A mostly helical protein surface that mixes nonpolar side chains with amides and charges poses a problem of balance: a binder has to cover the greasy parts without leaving polar groups buried and unpaired. The surface here belonged to the pilus assembly protein PilZ from Desulfuromonadales, possibly a single domain of it, and the binder was a nanobody (VHH). All structures and binding effects came from computation, and none was measured.

Target sequence: MSTETLARTAARRRYLPSPLLVLRSASPAHGRVFFGYARNISRSGLYISTVNPRQPGSRFHLEVPIPPLGRCVSCVCEVVWKRDFSPACPYDPGMGMKFIDLDEDIARIIDGWVIQQEMVSAES

Starting nanobody: QVQLVESGGGLVQAEGSLRLSCLVSGDYFSLFLAGWYRQAPGKQREFVARINYEGRTKYADSVRGRFTISKDNSKKTLYLQMGSLQPEDTAVYYCRLLFIDDYWGQGTQVTVSS

The predicted pose of the binder on its target:
């Protein structure tokens, strides 16, 4: 794998003008609850905008919509960092999360989706 | 792995029509950013048209209104319907697929006479 290919797949993120509504599984037998909105995404993780950011290290079973698939994928995600609300800071509260058990085929689809959107935006 | 085979090129008189096809082997055809490029003798390869996974299209100014890009996900085929052809449309036409990697076909010749 070339250095250029590795650079293209690492840490590539895409801002989502239409945020993805992410749900958390409450239990295997019961429904899902609102978790937050994904504001950017990469093959390795996502940023969730929420007024209730969770503690780093916490893990959740999330249902993440993947628009090019036309469906949600279930994945265990772990909070890596959080950002609480601050009146002195213009950033929205939320948390960065990494995928723990994302299927590699799905990760490739996300990566291709991000690359395509970068090309389309640059040509507009 | 992923292979692209263009077809439908040939000789046509000015104001005529042709339909190019690009048959794609491999998984995930519906997710690719797919398009057509062309290269006339002595010129650089230029963008003609593209279609993304949502079906949204873009055209070069020189072909807008005359060419239509489309795809059939079940047949894994990309199309370019070319109408009102002019001699300046003469070129080798290439299909292109972008996912993580960039795939190009071998090209098909379109020649528009007089």
């Amino acid at each position: 794998m070339s250095t250029e290919t590795l650079a293209r797949t690492a840490a590539r993120r895409r801002y989502l003008p239409s945020p993805l509504l992410v749900l958390r599984s409450a239990s295997p037998a019961h429904g899902r609850v609102f978790f937050g909105y994904a504001r950017n995404i990469s093959r390795s993780g996502l940023y969730i905008s929420t007024v209730n950011p969770r503690q780093p290290g916490s893990r959740f079973h999330l249902e993440v919509p993947i628009p090019p698939l036309g469906r949600c994928v279930s994945c265990v995600c772990e909070v890596v960092w959080k950002r609480d609300f601050s009146p002195a800071c213009p950033y929205d509260p939320g948390m960065g999360m990494k995928f723990i058990d994302l299927d590699e085929d799905i990760a490739r689809i996300i990566d291709g989706w991000v690359i395509q959107q970068e090309m389309v935006s640059a040509e507009s | 792995q992923v292979q692209l085979v263009e077809s439908g090129g040939g000789l046509v008189q000015a104001e005529g029509s042709l339909r190019l096809s690009c048959l794609v082997s491999g998984d995930y055809f519906s997710l690719f950013l797919a398009g057509w490029y062309r290269q006339a003798p002595g010129k650089q390869r230029e963008f003609v048209a593209r279609i993304n996974y949502e079906g949204r299209t873009k055209y070069a100014d020189s072909v807008r209104g005359r060419f239509t890009i489309s795809k059939d996900n079940s047949k894994k085929t990309l199309y370019l319907q070319m109408g009102s052809l002019q001699p300046e449309d003469t070129a080798v036409y290439y299909c292109r697929l972008l996912f993580i990697d960039d795939y190009w076909g071998q090209g098909t010749q379109v020649t528009v006479s007089s």

Residues are numbered sequentially along each chain, without an antibody numbering scheme. Every mutation was in the nanobody, and each step was compared with the parent, the best design up to that point.

## Step 1: CDR3 position 100

The mutation p.Ile100Asp exchanged a branched hydrocarbon in CDR3 for a carboxylate. The starting design could not be placed reliably on the target, so Ile100 had no known partners. Computed binding went down. The variant's placement was also uncertain, leaving no contacts to explain the drop.

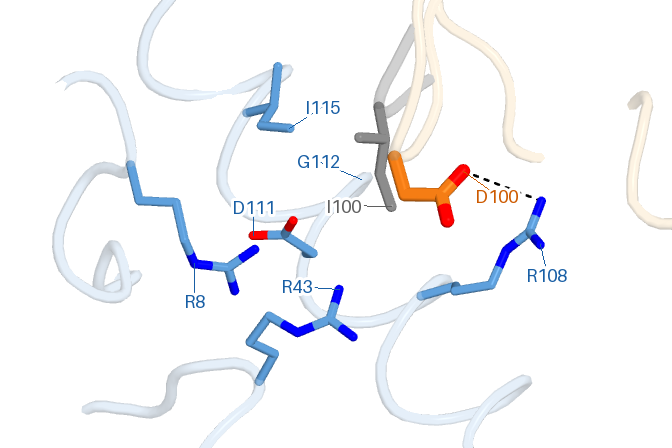
The site of p.Ile100Asp near target Arg108, Asp111 and Ile115, with the old side chain in gray, the new one in orange and target residues in blue. Dashes in these pictures mark polar contacts in a single prediction; only those that persist from model to model count as bonds in the text.

## Step 2: CDR3 position 98

With p.Leu98Trp, a bulky indole replaced a CDR3 leucine whose contacts were unknown. The predicted effect was negative. Extra nonpolar surface did not settle the binding mode, and the cause of the loss stayed unclear.

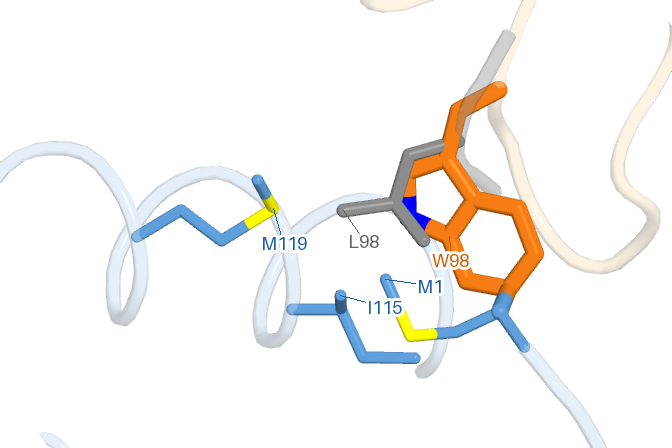
The mutation p.Leu98Trp with target Met1, Ile115 and Met119.

## Step 3: CDR2 and CDR3 together

This step combined p.Tyr53Asn in CDR2 with p.Leu98Glu and p.Phe99Val in CDR3, none at a position with established contacts. The variant was expected to be a weaker binder. It still lacked a dependable orientation, and the loss of two aromatic rings could not be separated from the added charge.

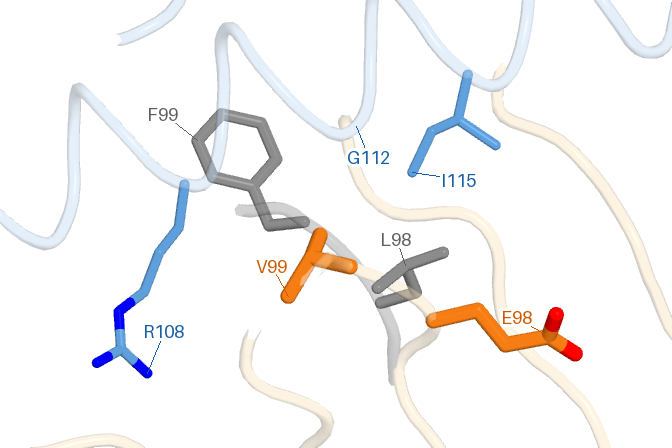
The mutations p.Phe99Val and p.Leu98Glu near target Arg108, Gly112 and Ile115, with the old binder laid onto the new pose.

## Step 4: CDR2 position 56

In CDR2, p.Arg56Met kept a long side chain but removed its charge, again at a residue with no assignable partner. It was predicted to be neutral. The complex remained ill defined, and the starting design stayed the parent.

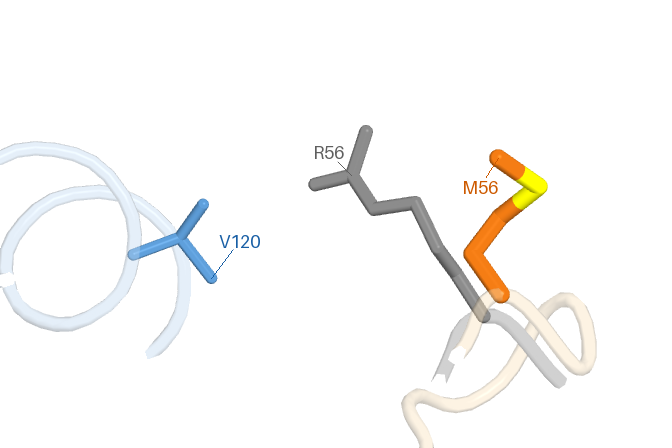
The mutation p.Arg56Met beside target Val120.

## Step 5: CDR1 position 32

The mutation p.Phe32Leu made an aromatic CDR1 residue, also without known contacts, into an aliphatic one. Computed binding fell. The ring may have supported the loop's shape, but no trustworthy interface was available to show this.

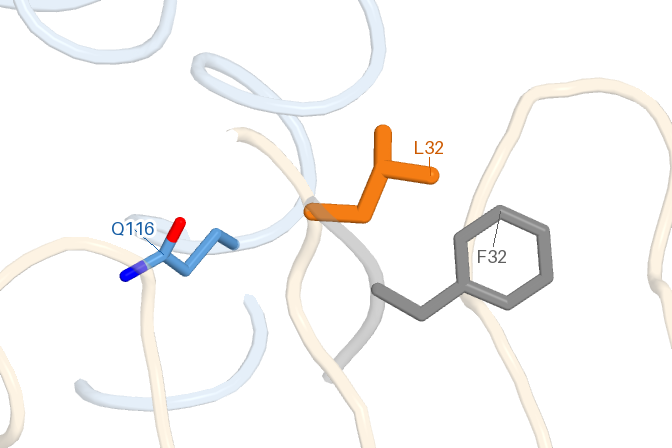
The mutation p.Phe32Leu beside target Gln116.

## Step 6: CDR2 position 52

Next, p.Asn52Ile replaced a CDR2 amide of undetermined contacts with a hydrocarbon of similar size. The variant was expected to be a stronger binder and became the parent. It had a defined pose, in which Ile52 rested against target Val120. Isoleucine can cover a valine without burying polar atoms, which probably helped fix the nanobody on the helix.

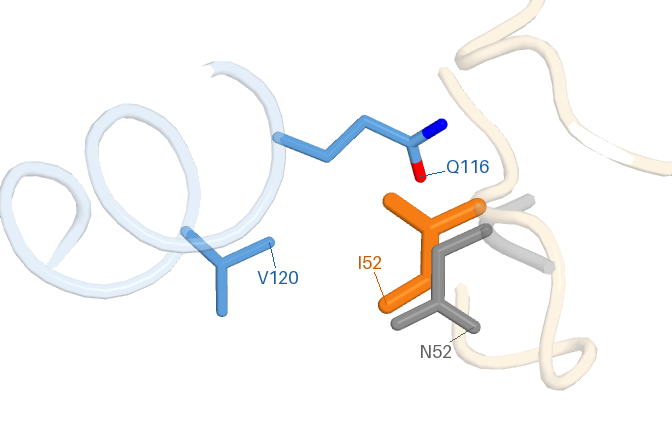
The mutation p.Asn52Ile with target Gln116 and Val120.

## Step 7: positions 58, 99 and 100

Here p.Lys58Tyr in CDR2 accompanied p.Phe99Tyr and p.Ile100Thr in CDR3. Lys58 had lain against target Glu123, Phe99 against target Arg108, Ile109 and Gly112, and Ile100 against target Arg108 and Asp111. The predicted effect was strongly negative, and the defined pose was lost. Removing a positive charge near a glutamate or adding hydroxyls to packed surfaces could each have contributed.

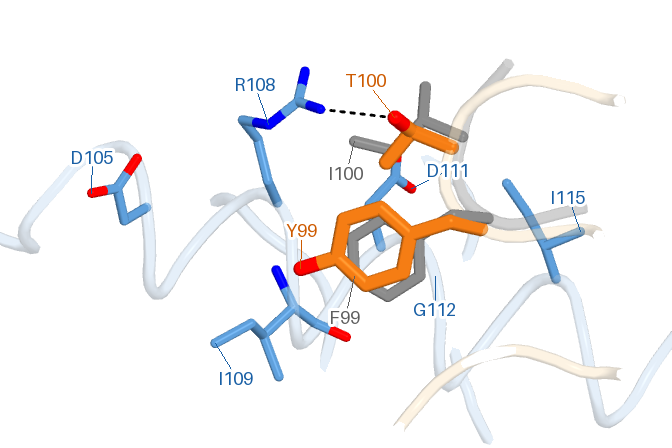
The mutations p.Phe99Tyr and p.Ile100Thr with target Arg108, Ile109, Asp111 and Gly112.

## Step 8: CDR1 position 32

The mutation p.Phe32Tyr added a hydroxyl to a ring that only grazed target Gln116. Computed binding was essentially unchanged, and the parent was retained. Tyr32 made the same marginal contact, suggesting that the hydroxyl found neither a partner nor an obstacle.

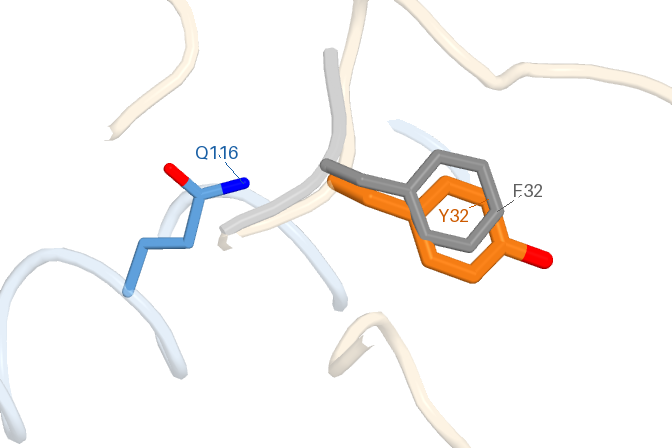
The mutation p.Phe32Tyr beside target Gln116.

## Step 9: all three loops

This variant carried p.Tyr28Gln in CDR1, p.Ile52Phe in CDR2 and p.Ile100Leu in CDR3. In the parent, Tyr28 touched target Ile109, Ile52 touched target Val120, and Ile100 touched target Arg108 and Asp111. The combination was predicted to be deleterious. No reliable pose remained; several packing surfaces had been reshaped at once, so no single mutation could be blamed.

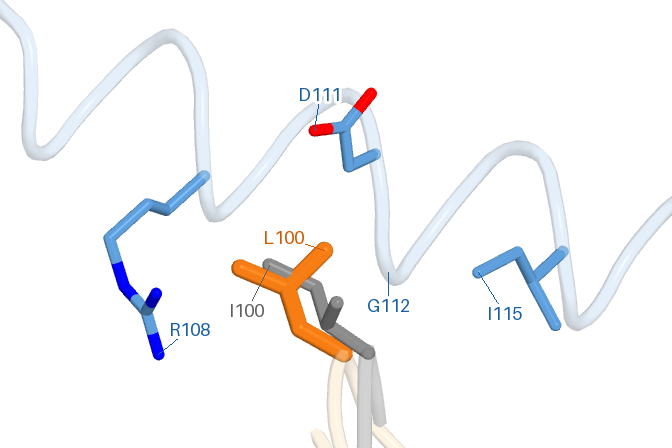
The mutation p.Ile100Leu near target Arg108, Asp111 and Ile115, with the variant laid onto the earlier design's pose.

## Step 10: CDR1 and CDR3 together

The mutations were p.Leu31Val and p.Leu33Gln in CDR1 and p.Ile100Pro in CDR3. Leu31 had contacted target Pro68 and Ile109, with a backbone hydrogen bond to target Gln116. Leu33 had covered target Gln116 and Met119, while Ile100 lay on target Arg108 and Asp111. Computed binding went up, and all three were carried forward.

Val31 kept the leucine's interactions and added target Leu69. Gln33 retained only target Gln116, and Pro100 stayed on target Arg108 while trading Asp111 for Ile109. Elsewhere, nanobody Ser30 gained a hydrogen bond to the backbone of target Pro68, and nanobody Tyr53 gained one to target Trp113 along with packing against Gln116. Nanobody Leu98 left target Met119, and nanobody Phe99 left target Arg108 and Ile109. The loops seemed to have reseated, perhaps helped by the shorter valine or the stiffer proline, but the credit belonged to the set.

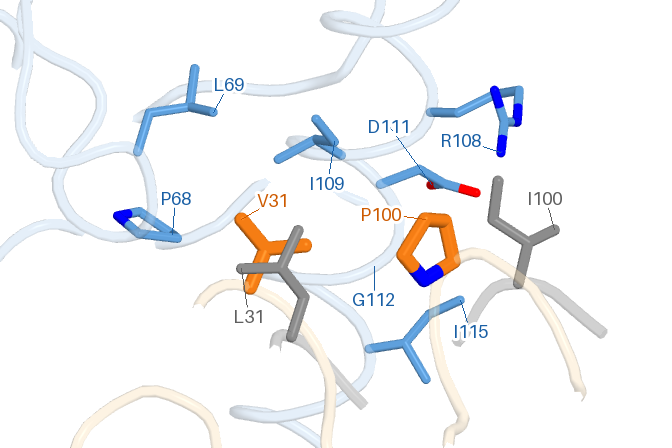
The mutations p.Leu31Val and p.Ile100Pro with target Pro68, Leu69, Arg108 and Ile109.

## Step 11: CDR3 position 101

The mutation p.Asp101Arg reversed the charge of a CDR3 residue that formed a salt bridge with target Arg108. A much weaker binder was expected. The nanobody could no longer be placed with confidence, plausibly because an attractive pair had given way to two positive charges.

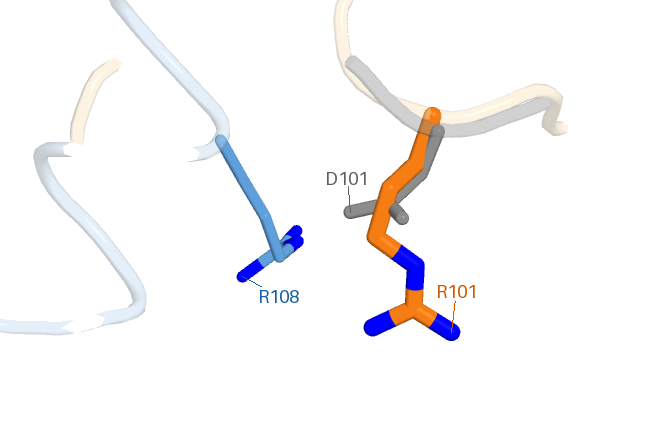
The mutation p.Asp101Arg beside target Arg108, with the variant laid onto the earlier design's pose.

## Step 12: CDR2 position 53

With p.Tyr53Gln, a flexible amide replaced a CDR2 ring that lay against target Pro68, Trp113 and Gln116. Tyr53 also made a hydrogen bond to target Trp113 and a backbone one to target Gln116. Computed binding dropped sharply, and the orientation became uncertain. Glutamine can form hydrogen bonds, but it probably lacked the broad face needed against proline and tryptophan.

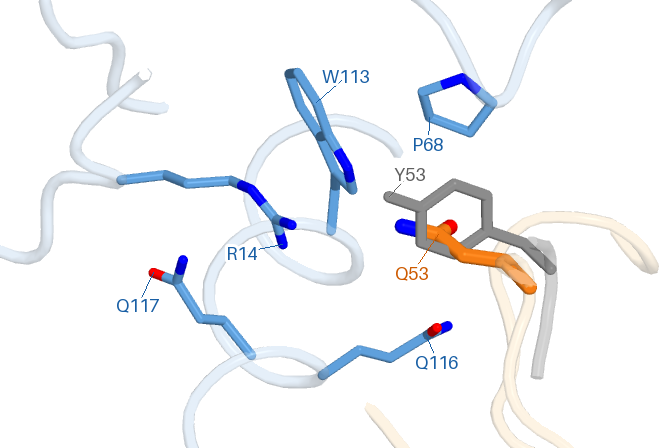
The mutation p.Tyr53Gln with target Pro68, Trp113, Gln116 and Gln117.

## Step 13: CDR1 position 28

In CDR1, p.Tyr28Arg altered a residue that covered target Leu69 and Ile109. It was predicted to be strongly deleterious. No dependable interface emerged, and a charged guanidinium was likely a poor substitute for a ring over these aliphatic side chains.

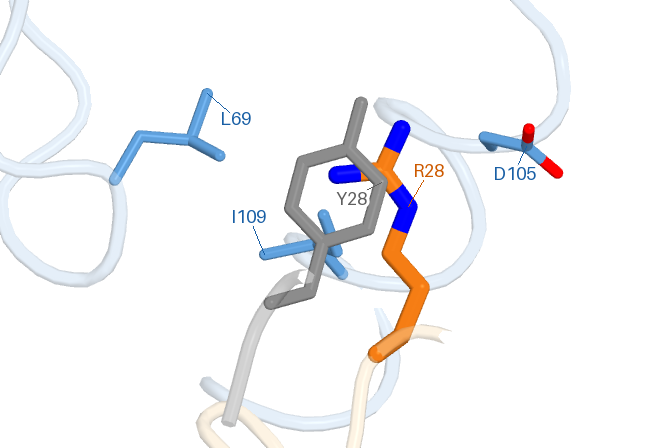
The mutation p.Tyr28Arg with target Leu69, Asp105 and Ile109.

## Step 14: three aromatic positions

This step joined p.Tyr28Met, p.Tyr53Asn and p.Phe99Asn, one in each loop. Tyr28 had rested on target Leu69 and Ile109, Tyr53 on target Pro68, Trp113 and Gln116, and Phe99 on target Gly112, Ile115, Gln116 and Met119. The predicted effect was large and negative, with the pose left unresolved. Given step 12, losing the ring at position 53 might have sufficed, so little could be inferred about the other two.

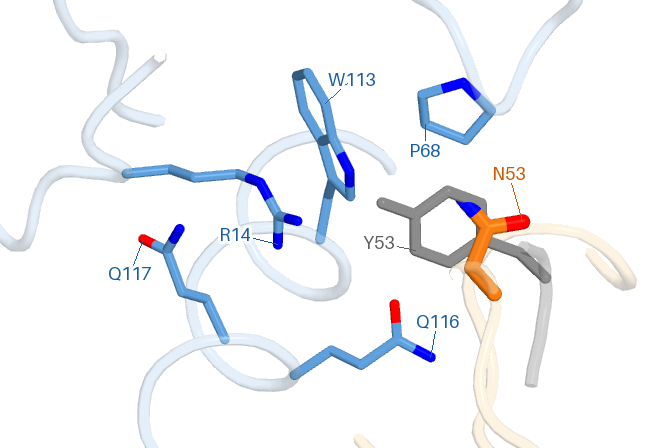
The mutation p.Tyr53Asn with target Pro68, Trp113, Gln116 and Gln117.

## Step 15: CDR2 position 53

The mutation p.Tyr53Trp enlarged the ring that contacted target Pro68, Trp113 and Gln116, removing the hydroxyl from a residue hydrogen-bonded to Trp113. The variant was expected to be a much stronger binder and became the parent.

Trp53 kept that packing and the backbone hydrogen bond to target Gln116, and it extended to target Pro67 and Gln117. The hydrogen bond to target Trp113 gave way to one with Gln117. The indole probably filled this spot better while still offering a polar NH. Together with the glutamine result, this suggested that aromatic area mattered more than any particular side-chain hydrogen bond.

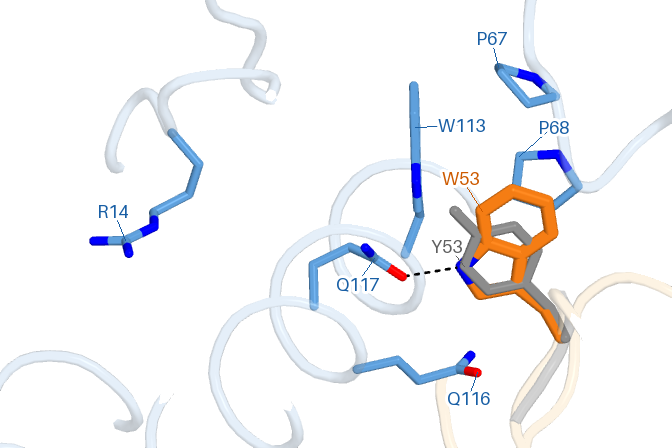
The mutation p.Tyr53Trp with target Pro67, Pro68, Trp113, Gln116 and Gln117.

## Step 16: CDR3 position 101

The mutation p.Asp101Leu put an uncharged side chain of similar shape in place of the aspartate paired with target Arg108. Computed binding went down steeply, and the pose was no longer well defined. Since leucine and arginine had both fared badly, the likeliest cause was loss of the salt bridge itself, with no repulsion required.

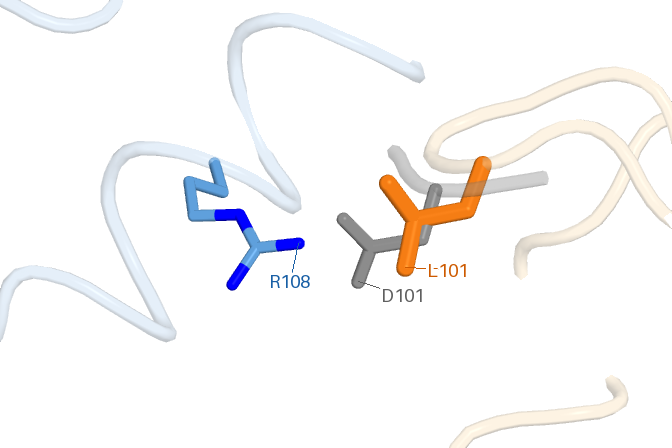
The mutation p.Asp101Leu beside target Arg108.

## Step 17: positions 30, 58 and 99

Here p.Ser30Phe in CDR1 came with p.Lys58Asp in CDR2 and p.Phe99Asn in CDR3. Ser30 had hydrogen-bonded to the backbone of target Pro68, and Lys58 had formed a salt bridge with target Glu123. Phe99 had lain along target Gly112, Ile115, Gln116 and Met119, with a backbone hydrogen bond to Gln116. The set was predicted to be highly deleterious and gave no credible pose. A lost hydroxyl, an acid facing an acid and a missing ring were all possible causes.

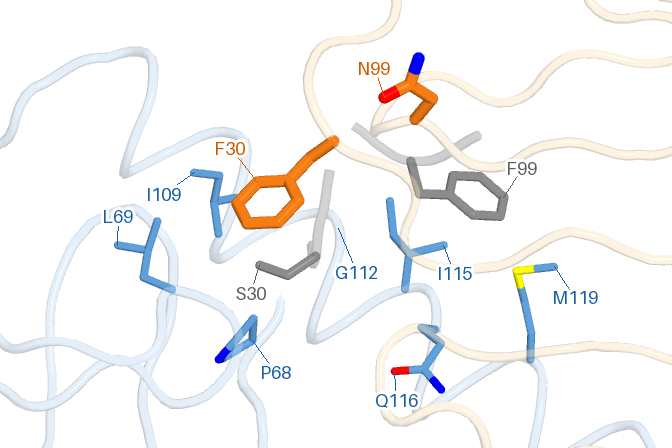
The mutations p.Phe99Asn and p.Ser30Phe with target Pro68, Gly112, Ile115, Gln116 and Met119.

## Step 18: three smaller side chains

The mutations p.Ser30Gly, p.Ile52Thr and p.Leu98Ala trimmed one residue in each loop. Ser30 had bonded to the target Pro68 backbone, Ile52 had covered target Val120, and Leu98 had only brushed target Gln116. The variant was expected to be a far weaker binder, and its placement was uncertain. A more polar residue at position 52 may have undone the gain of step 6, although that change was not isolated.

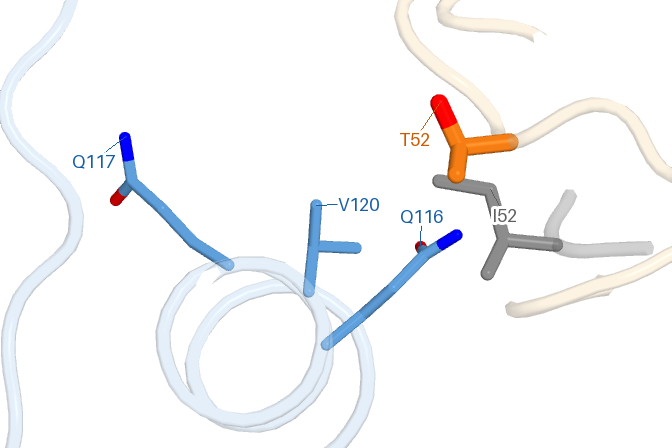
The mutation p.Ile52Thr with target Gln116, Gln117 and Val120.

## Step 19: CDR2 position 58

The mutation p.Lys58Gly removed the CDR2 side chain that lay against target Glu123 and formed a salt bridge with it. The predicted effect was negative, so the parent was kept. Gly58 made no lasting contact with the target, and nanobody Trp53 lost its packing against target Gln117. The lysine probably helped hold CDR2 in place, though glycine's flexibility could also have loosened the loop.

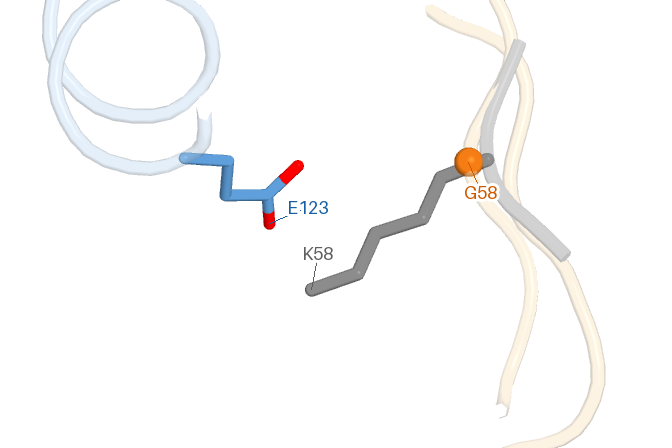
The mutation p.Lys58Gly beside target Glu123.

## What the predictions favored

The best design overall came from step 15 and carried p.Leu31Val, p.Leu33Gln, p.Asn52Ile, p.Tyr53Trp and p.Ile100Pro. It was expected to be a far stronger binder than the start, with moderate confidence in its modelled interface.

Final nanobody: QVQLVESGGGLVQAEGSLRLSCLVSGDYFSVFQAGWYRQAPGKQREFVARIIWEGRTKYADSVRGRFTISKDNSKKTLYLQMGSLQPEDTAVYYCRLLFPDDYWGQGTQVTVSS

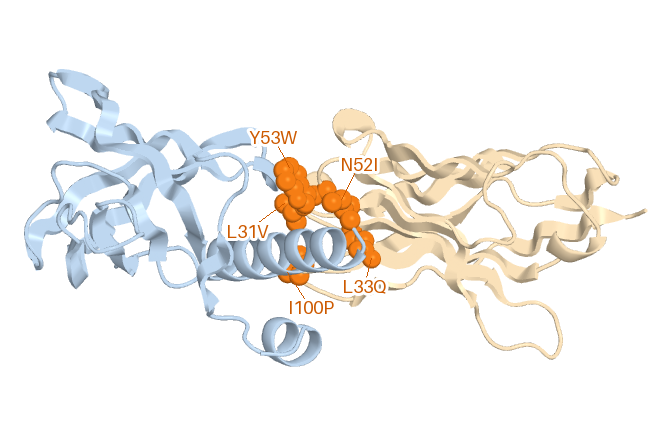
The whole final complex, with the target in pale blue, the binder in pale orange and the side chains that differ from the start as orange spheres.

The predictions favored nonpolar cover along the target helix, with a salt bridge at each end. In CDR2, position 53 did best with a large aromatic ring against target Pro67, Pro68, Trp113 and Gln117, and position 52 with an aliphatic side chain on target Val120. In CDR1, the ring of Tyr28 and the compact Val31 covered target Leu69 and Ile109, while Ser30 bonded to the target Pro68 backbone. In CDR3, Phe99 lay over target Gly112, Ile115 and Met119, and Pro100 over target Arg108 and Ile109. Positions 30, 31, 33, 99 and 100 were supported mainly by contacts and combined mutations, so their preferences were less certain.

Target Gln116 was central, taking backbone hydrogen bonds from nanobody residues 31, 53 and 99 and touching nanobody Gln33. At the ends, the models favored an acid at nanobody position 101 for target Arg108, and a base at position 58, alongside nanobody Arg50, for target Glu123. The changes to avoid were removing either tested salt bridge, replacing the ring at position 53 with an amide, and putting a positive charge at position 28.